Variants of a minibinder against a Caulobacter DUF4020 protein

The binder covers a long surface of helices and loops on the DUF4020 domain-containing protein from Caulobacter, where aromatic and aliphatic side chains lie among charged ones. It meets this surface with two helices. All structures and outcomes here are computational predictions, untested by experiment.

Target sequence: MGFDLGYLRELAEDALEHPGWSGLSDYFRFRHQGLRREALEALDVFMAGAVTWPLAQRVTLVVWIGEKRMAYRGQPEAVLPVPLFRLLVRPTLEEWVAAKPFDPWPLVWLARLSSGGSTWHAPPQPFLREALERDPLFAPARLDLVAAVLADIAFHQHELPDAYLGDARADLAALGEARGLLAGLDDDSVADLAPRIAWARSEALAWLEREAAV

Starting binder: SREIVNEIRKILKELYYEIEKEGYEVINDIFYETGDDELIEELKKDFKEEVTEIFKELYKIVYLIEKALK

Each mutant is made from, and compared with, the baseline, meaning the best design so far. All changes are in the binder.

The first mutant combines Y59I and K70N. Tyr59, in helix 2, rests against target Phe155 and Leu165, and the terminal Lys70 pairs with target Glu211. Predicted binding is far worse than that of the baseline. No reliable complex emerges, so the cost could lie in losing the ring, the charge or both.

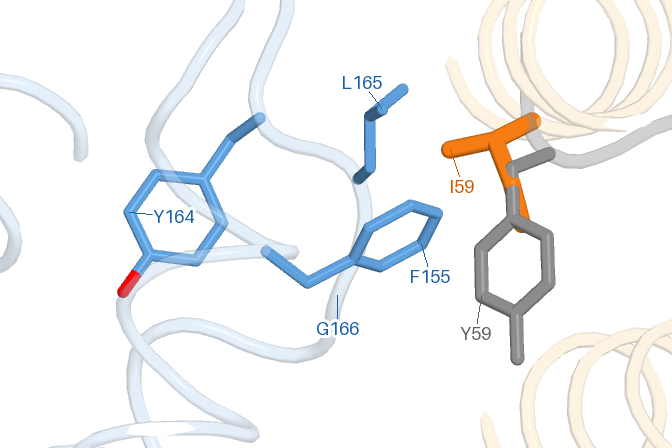
Y59I near target Phe155 and Leu165, with the old side chain gray, the new one orange and target residues blue. Only one of the repeated predictions is pictured each time, with dashes for its possible hydrogen bonds; the description keeps to bonds found in a majority of the models.

N6I and K13H alter helix 1, where Asn6 hydrogen-bonds to target Asp167 and Lys13 forms a salt bridge with target Asp152. This variant is expected to bind far worse. Its placement is uncertain, but both target carboxylates may lose polar partners.

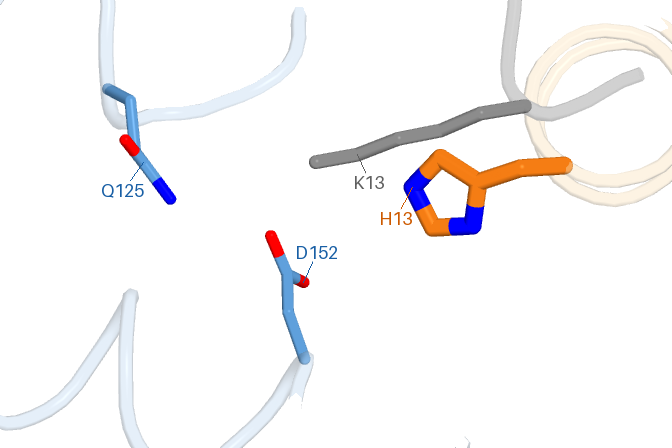
K13H beside target Gln125 and Asp152.

R9I and E41M replace Arg9, which hydrogen-bonds to the backbone of target Gly166, and Glu41, which lies against target Gln75. In the model, the pair seems to hurt binding severely. The binder finds no convincing position, possibly in part because isoleucine cannot supply arginine's hydrogen bond.

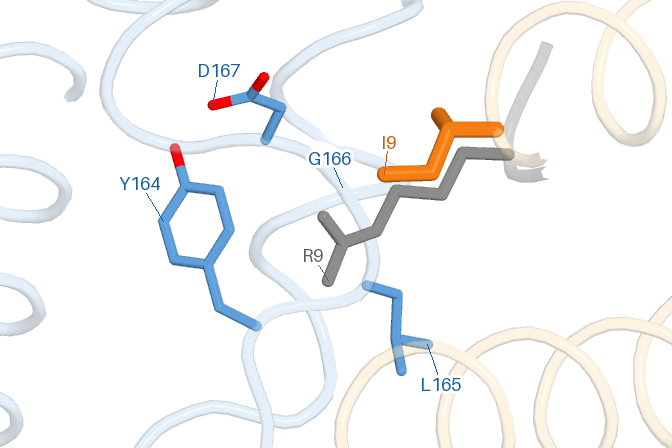
R9I beside target residues Tyr164 to Asp167.

Y17R and F55W affect one helix each. Tyr17 sits against target Trp120 and Pro123, while Phe55 only grazes target Phe155. Computed binding is far weaker than the baseline's. There is no dependable structure to interpret, though a charge beside nonpolar rings or a bulky tryptophan could each be disruptive.

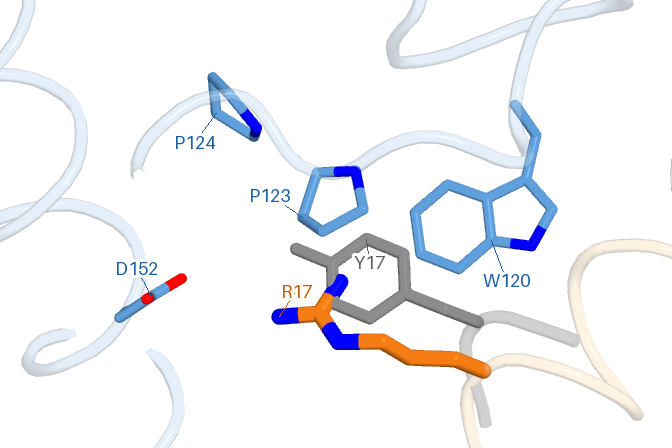
Y17R near target Trp120, Pro123 and Pro124.

E41Y and Y63F both lie in helix 2, where Glu41 touches target Gln75 and Tyr63 touches target Ala163 and Trp207. The variant is predicted to bind better and becomes the baseline. Both new residues keep those partners. Tyrosine may offer a broader packing face at 41, and phenylalanine may suit the nonpolar neighbors at 63, but the contributions cannot be separated.

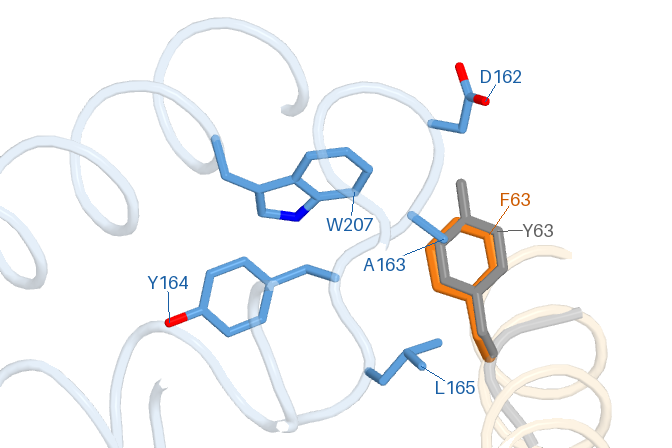
Y63F among target Ala163, Leu165 and Trp207.

R9K and E20P change Arg9, bonded to target Gly166, and Glu20, which now leans on target His121. The pair seems to hurt modelled binding. Lys9 only brushes the target loop, and binder Asn6 loses its hold on target Asp167. Pro20 meets target Trp120, but proline may strain helix 1, and contacts gained elsewhere apparently do not compensate.

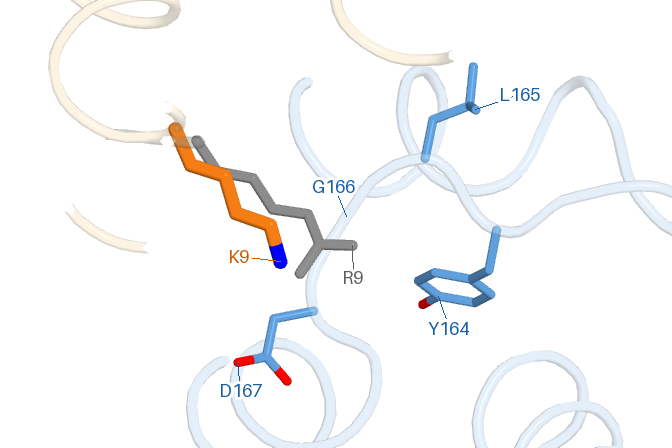
R9K near target Gly166 and Asp167.

N28D and Y59F modify Asn28, against target Val82, and Tyr59, against target Phe155 and Leu165. Predicted binding is on par with that of the baseline, which is retained. Asp28 makes little contact with the valine, while Phe59 keeps both partners, suggesting that the hydroxyl is dispensable.

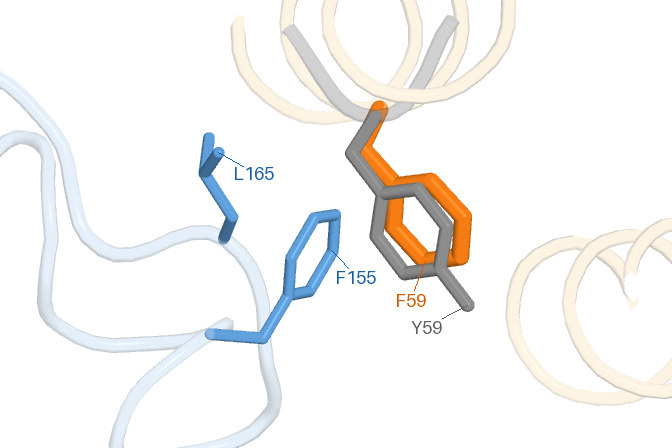
Y59F with target Phe155 and Leu165.

K13Y and E20V replace two charged residues in helix 1: Lys13, paired with target Asp152, and Glu20, against target His121. This variant is expected to bind far better, and both changes are carried forward. Tyr13 hydrogen-bonds to target Asp152 and packs against it and target Pro123, whereas Val20 has no lasting contact. Combining a polar bond with ring packing plausibly helps, although removing the charge at 20 may also contribute.

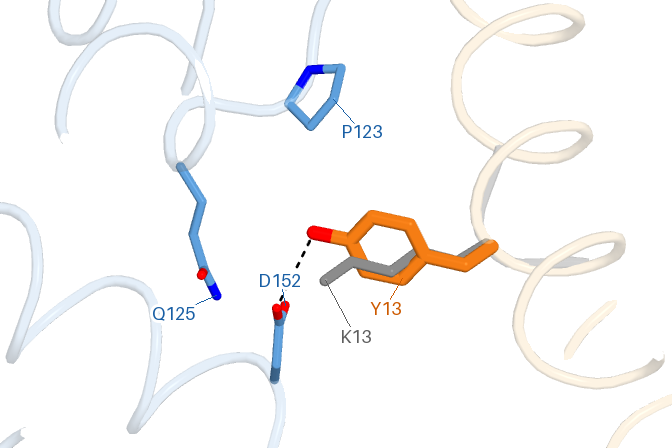
K13Y among target Pro123, Gln125 and Asp152.

Y16L and Y32F change Tyr16, which has no persistent target contact, and Tyr32, which covers target Val82 and Pro83. Together they seem to hurt computed binding greatly. Leu16 skims target Phe155, Phe32 contacts target Leu40 and Pro83, and binder Tyr13 loses its packing against target Asp152. These modest shifts do not explain so large a loss.

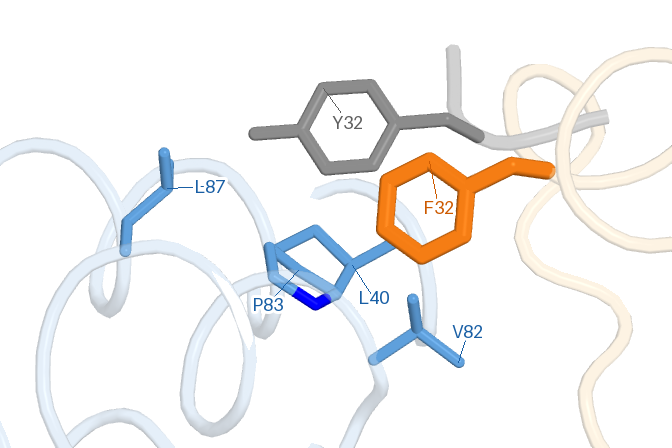
Y32F among target Leu40, Val82, Pro83 and Leu87.

K21E and Y59F involve Lys21, against target His121, and Tyr59, against target Phe155 and Leu165. Predicted binding is worse than that of the baseline. Phe59 packs as before, and Glu21 hydrogen-bonds to target Trp120. Despite new polar contacts elsewhere, binder Tyr13 leaves target Pro123 and Asp152 for target His156. Since Y59F appeared tolerated earlier, a rearrangement driven by Glu21 is the likelier cause.

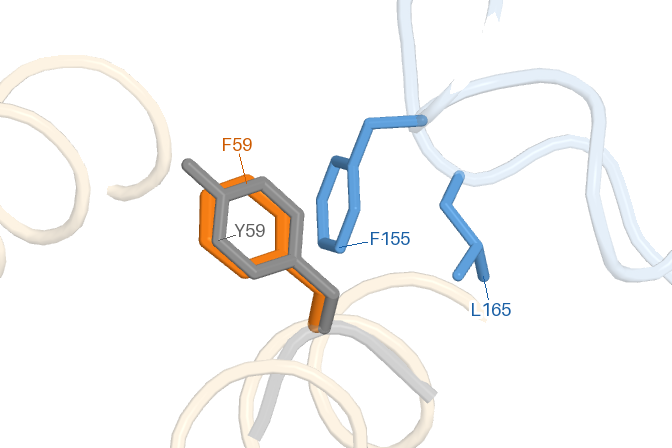
Y59F beside target Phe155 and Leu165.

K21G and K60L remove two lysines. Lys21 touches target His121, and Lys60 forms a salt bridge with target Glu159 while touching target Leu165. The variant is modelled to bind better and becomes the baseline. Leu60 keeps only the leucine contact, and Gly21 hardly reaches the histidine. Binder Glu25 gains a salt bridge with target Arg86, and binder Lys48 meets target His121. Nonpolar packing at 60, extra room at 21 or both may outweigh the lost ion pair.

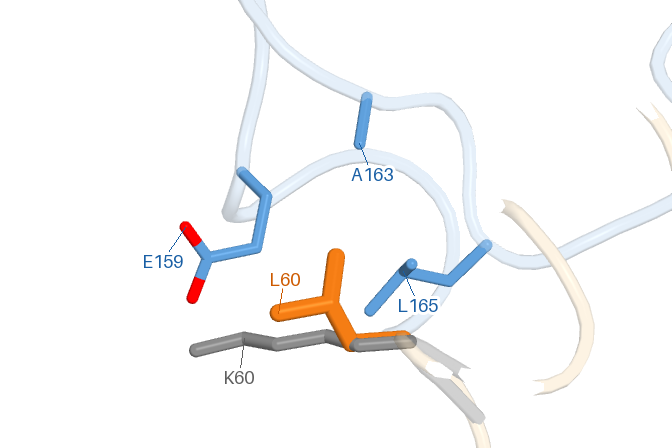
K60L near target Glu159, Ala163 and Leu165.

K44R accompanies Y59F in the next mutant. Lys44, in helix 2, pairs with target Glu77 and hydrogen-bonds to the backbone of target Ser118, while Tyr59 has its usual partners. The changes seem neutral for predicted binding and are not kept. Arg44 preserves both polar interactions and Phe59 preserves the packing, so either long cation appears to serve at 44.

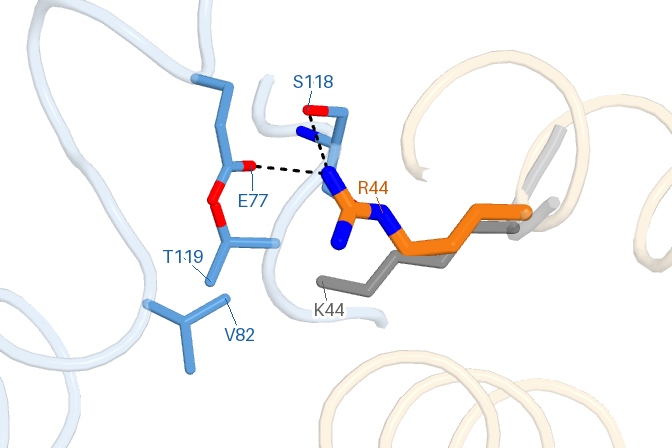
K44R among target Glu77, Ser118 and Thr119.

N28D and L64E add two acids. Asn28 now contacts target Val82 and hydrogen-bonds to the backbone of target Thr119, and Leu64 has no regular target partner. Computed binding matches that of the baseline, which stands. Asp28 trades the hydrogen bond for a salt bridge with target Arg86, perhaps an even exchange, and Glu64 stays out of contact.

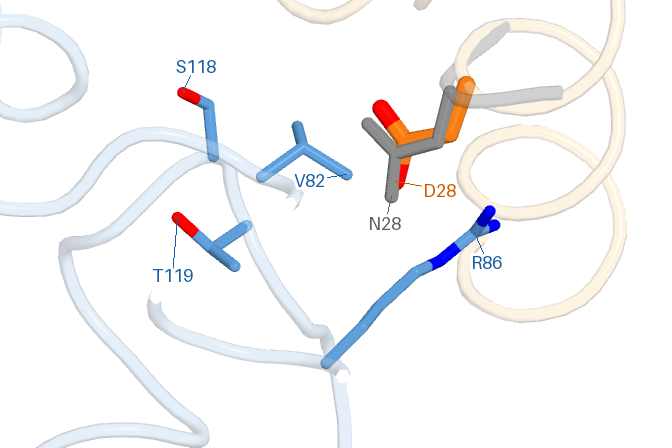
N28D near target Val82, Arg86 and Thr119.

Y41N and K48N shorten two side chains in helix 2. Tyr41 lies across target Gln75, Pro76 and Glu77, and Lys48 reaches target His121. This variant is expected to bind worse. Asn41 makes only glancing contact and Asn48 none that persists, suggesting that reach matters at one or both sites.

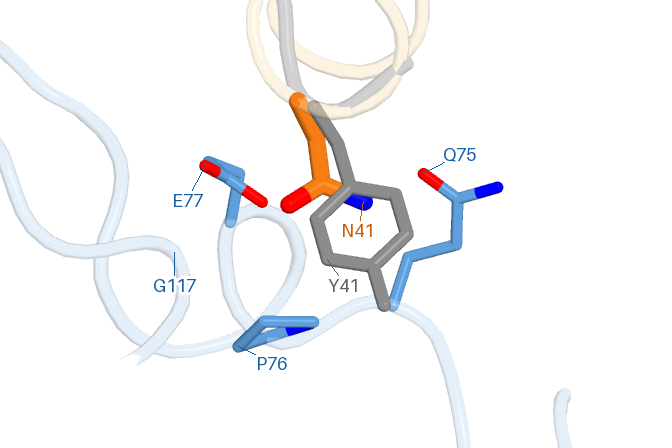
Y41N beside target Gln75, Pro76 and Glu77.

D29S and K70R change residues that form salt bridges, Asp29 with target Arg86 and Lys70 with target Glu211. In the model the pair seems binding-neutral, and it is not adopted. Both bridges disappear and binder Tyr32 leaves target Pro83, but binder Phe31 settles against target Leu40, Val82 and Pro83. That packing may compensate, or the bridges may contribute little.

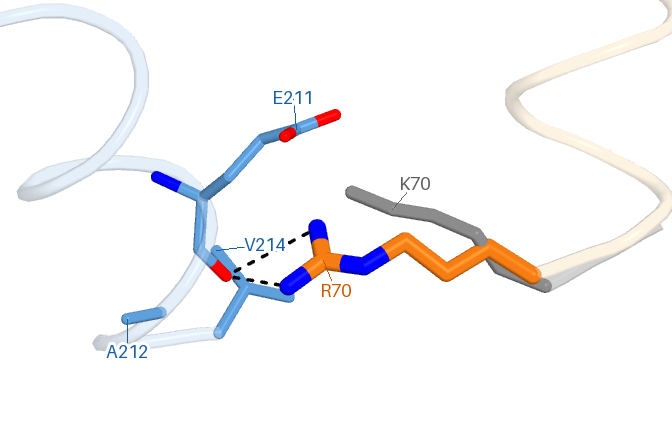
K70R near target Glu211, Ala212 and Val214.

The best design overall carries K13Y, E20V, K21G, E41Y, K60L and Y63F. It is predicted to bind far better than the starting binder, with a confidently modelled interface.

Final binder: SREIVNEIRKILYELYYEIVGEGYEVINDIFYETGDDELIYELKKDFKEEVTEIFKELYLIVFLIEKALK

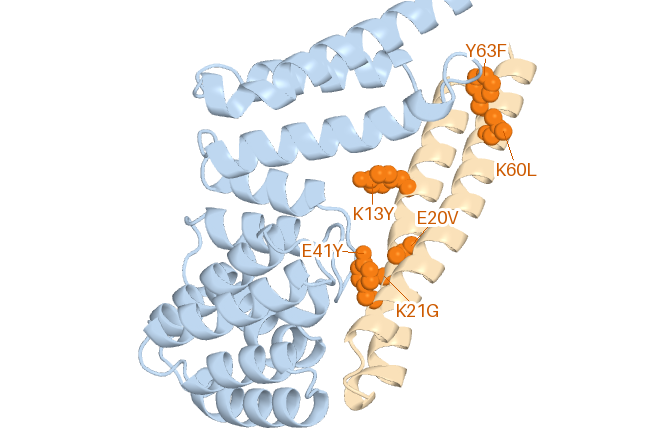
The final complex, with the target pale blue, the binder pale orange and side chains that differ from the start as orange spheres.

Because changes come in pairs, preferences at single positions remain inferences. On helix 1, the predictions favor hydrogen-bonding Asn6 and Arg9 facing the target loop from Leu165 to Asp167, and Tyr13 facing target Asp152. They also favor keeping tyrosines at 16 and 17, near target His121, and at 32, on target Val82 and Pro83, with smaller uncharged residues at 20 and 21. On helix 2, they favor a broad ring at 41, lysine or arginine at 44 for target Glu77, and a long side chain at 48. An aromatic ring at 59, Leu60 and Phe63 together cover the nonpolar target patch of Phe155, Ala163, Leu165 and Trp207.

The salt bridges from binder positions 29, 60 and 70 appear expendable. The predictions disfavor mutants carrying isoleucine at 6, 9 or 59, lysine at 9, histidine at 13, proline at 20, glutamate at 21 or tryptophan at 55, as well as those that replace the tyrosines at 16, 17 and 32 or shorten the side chains at 41 and 48.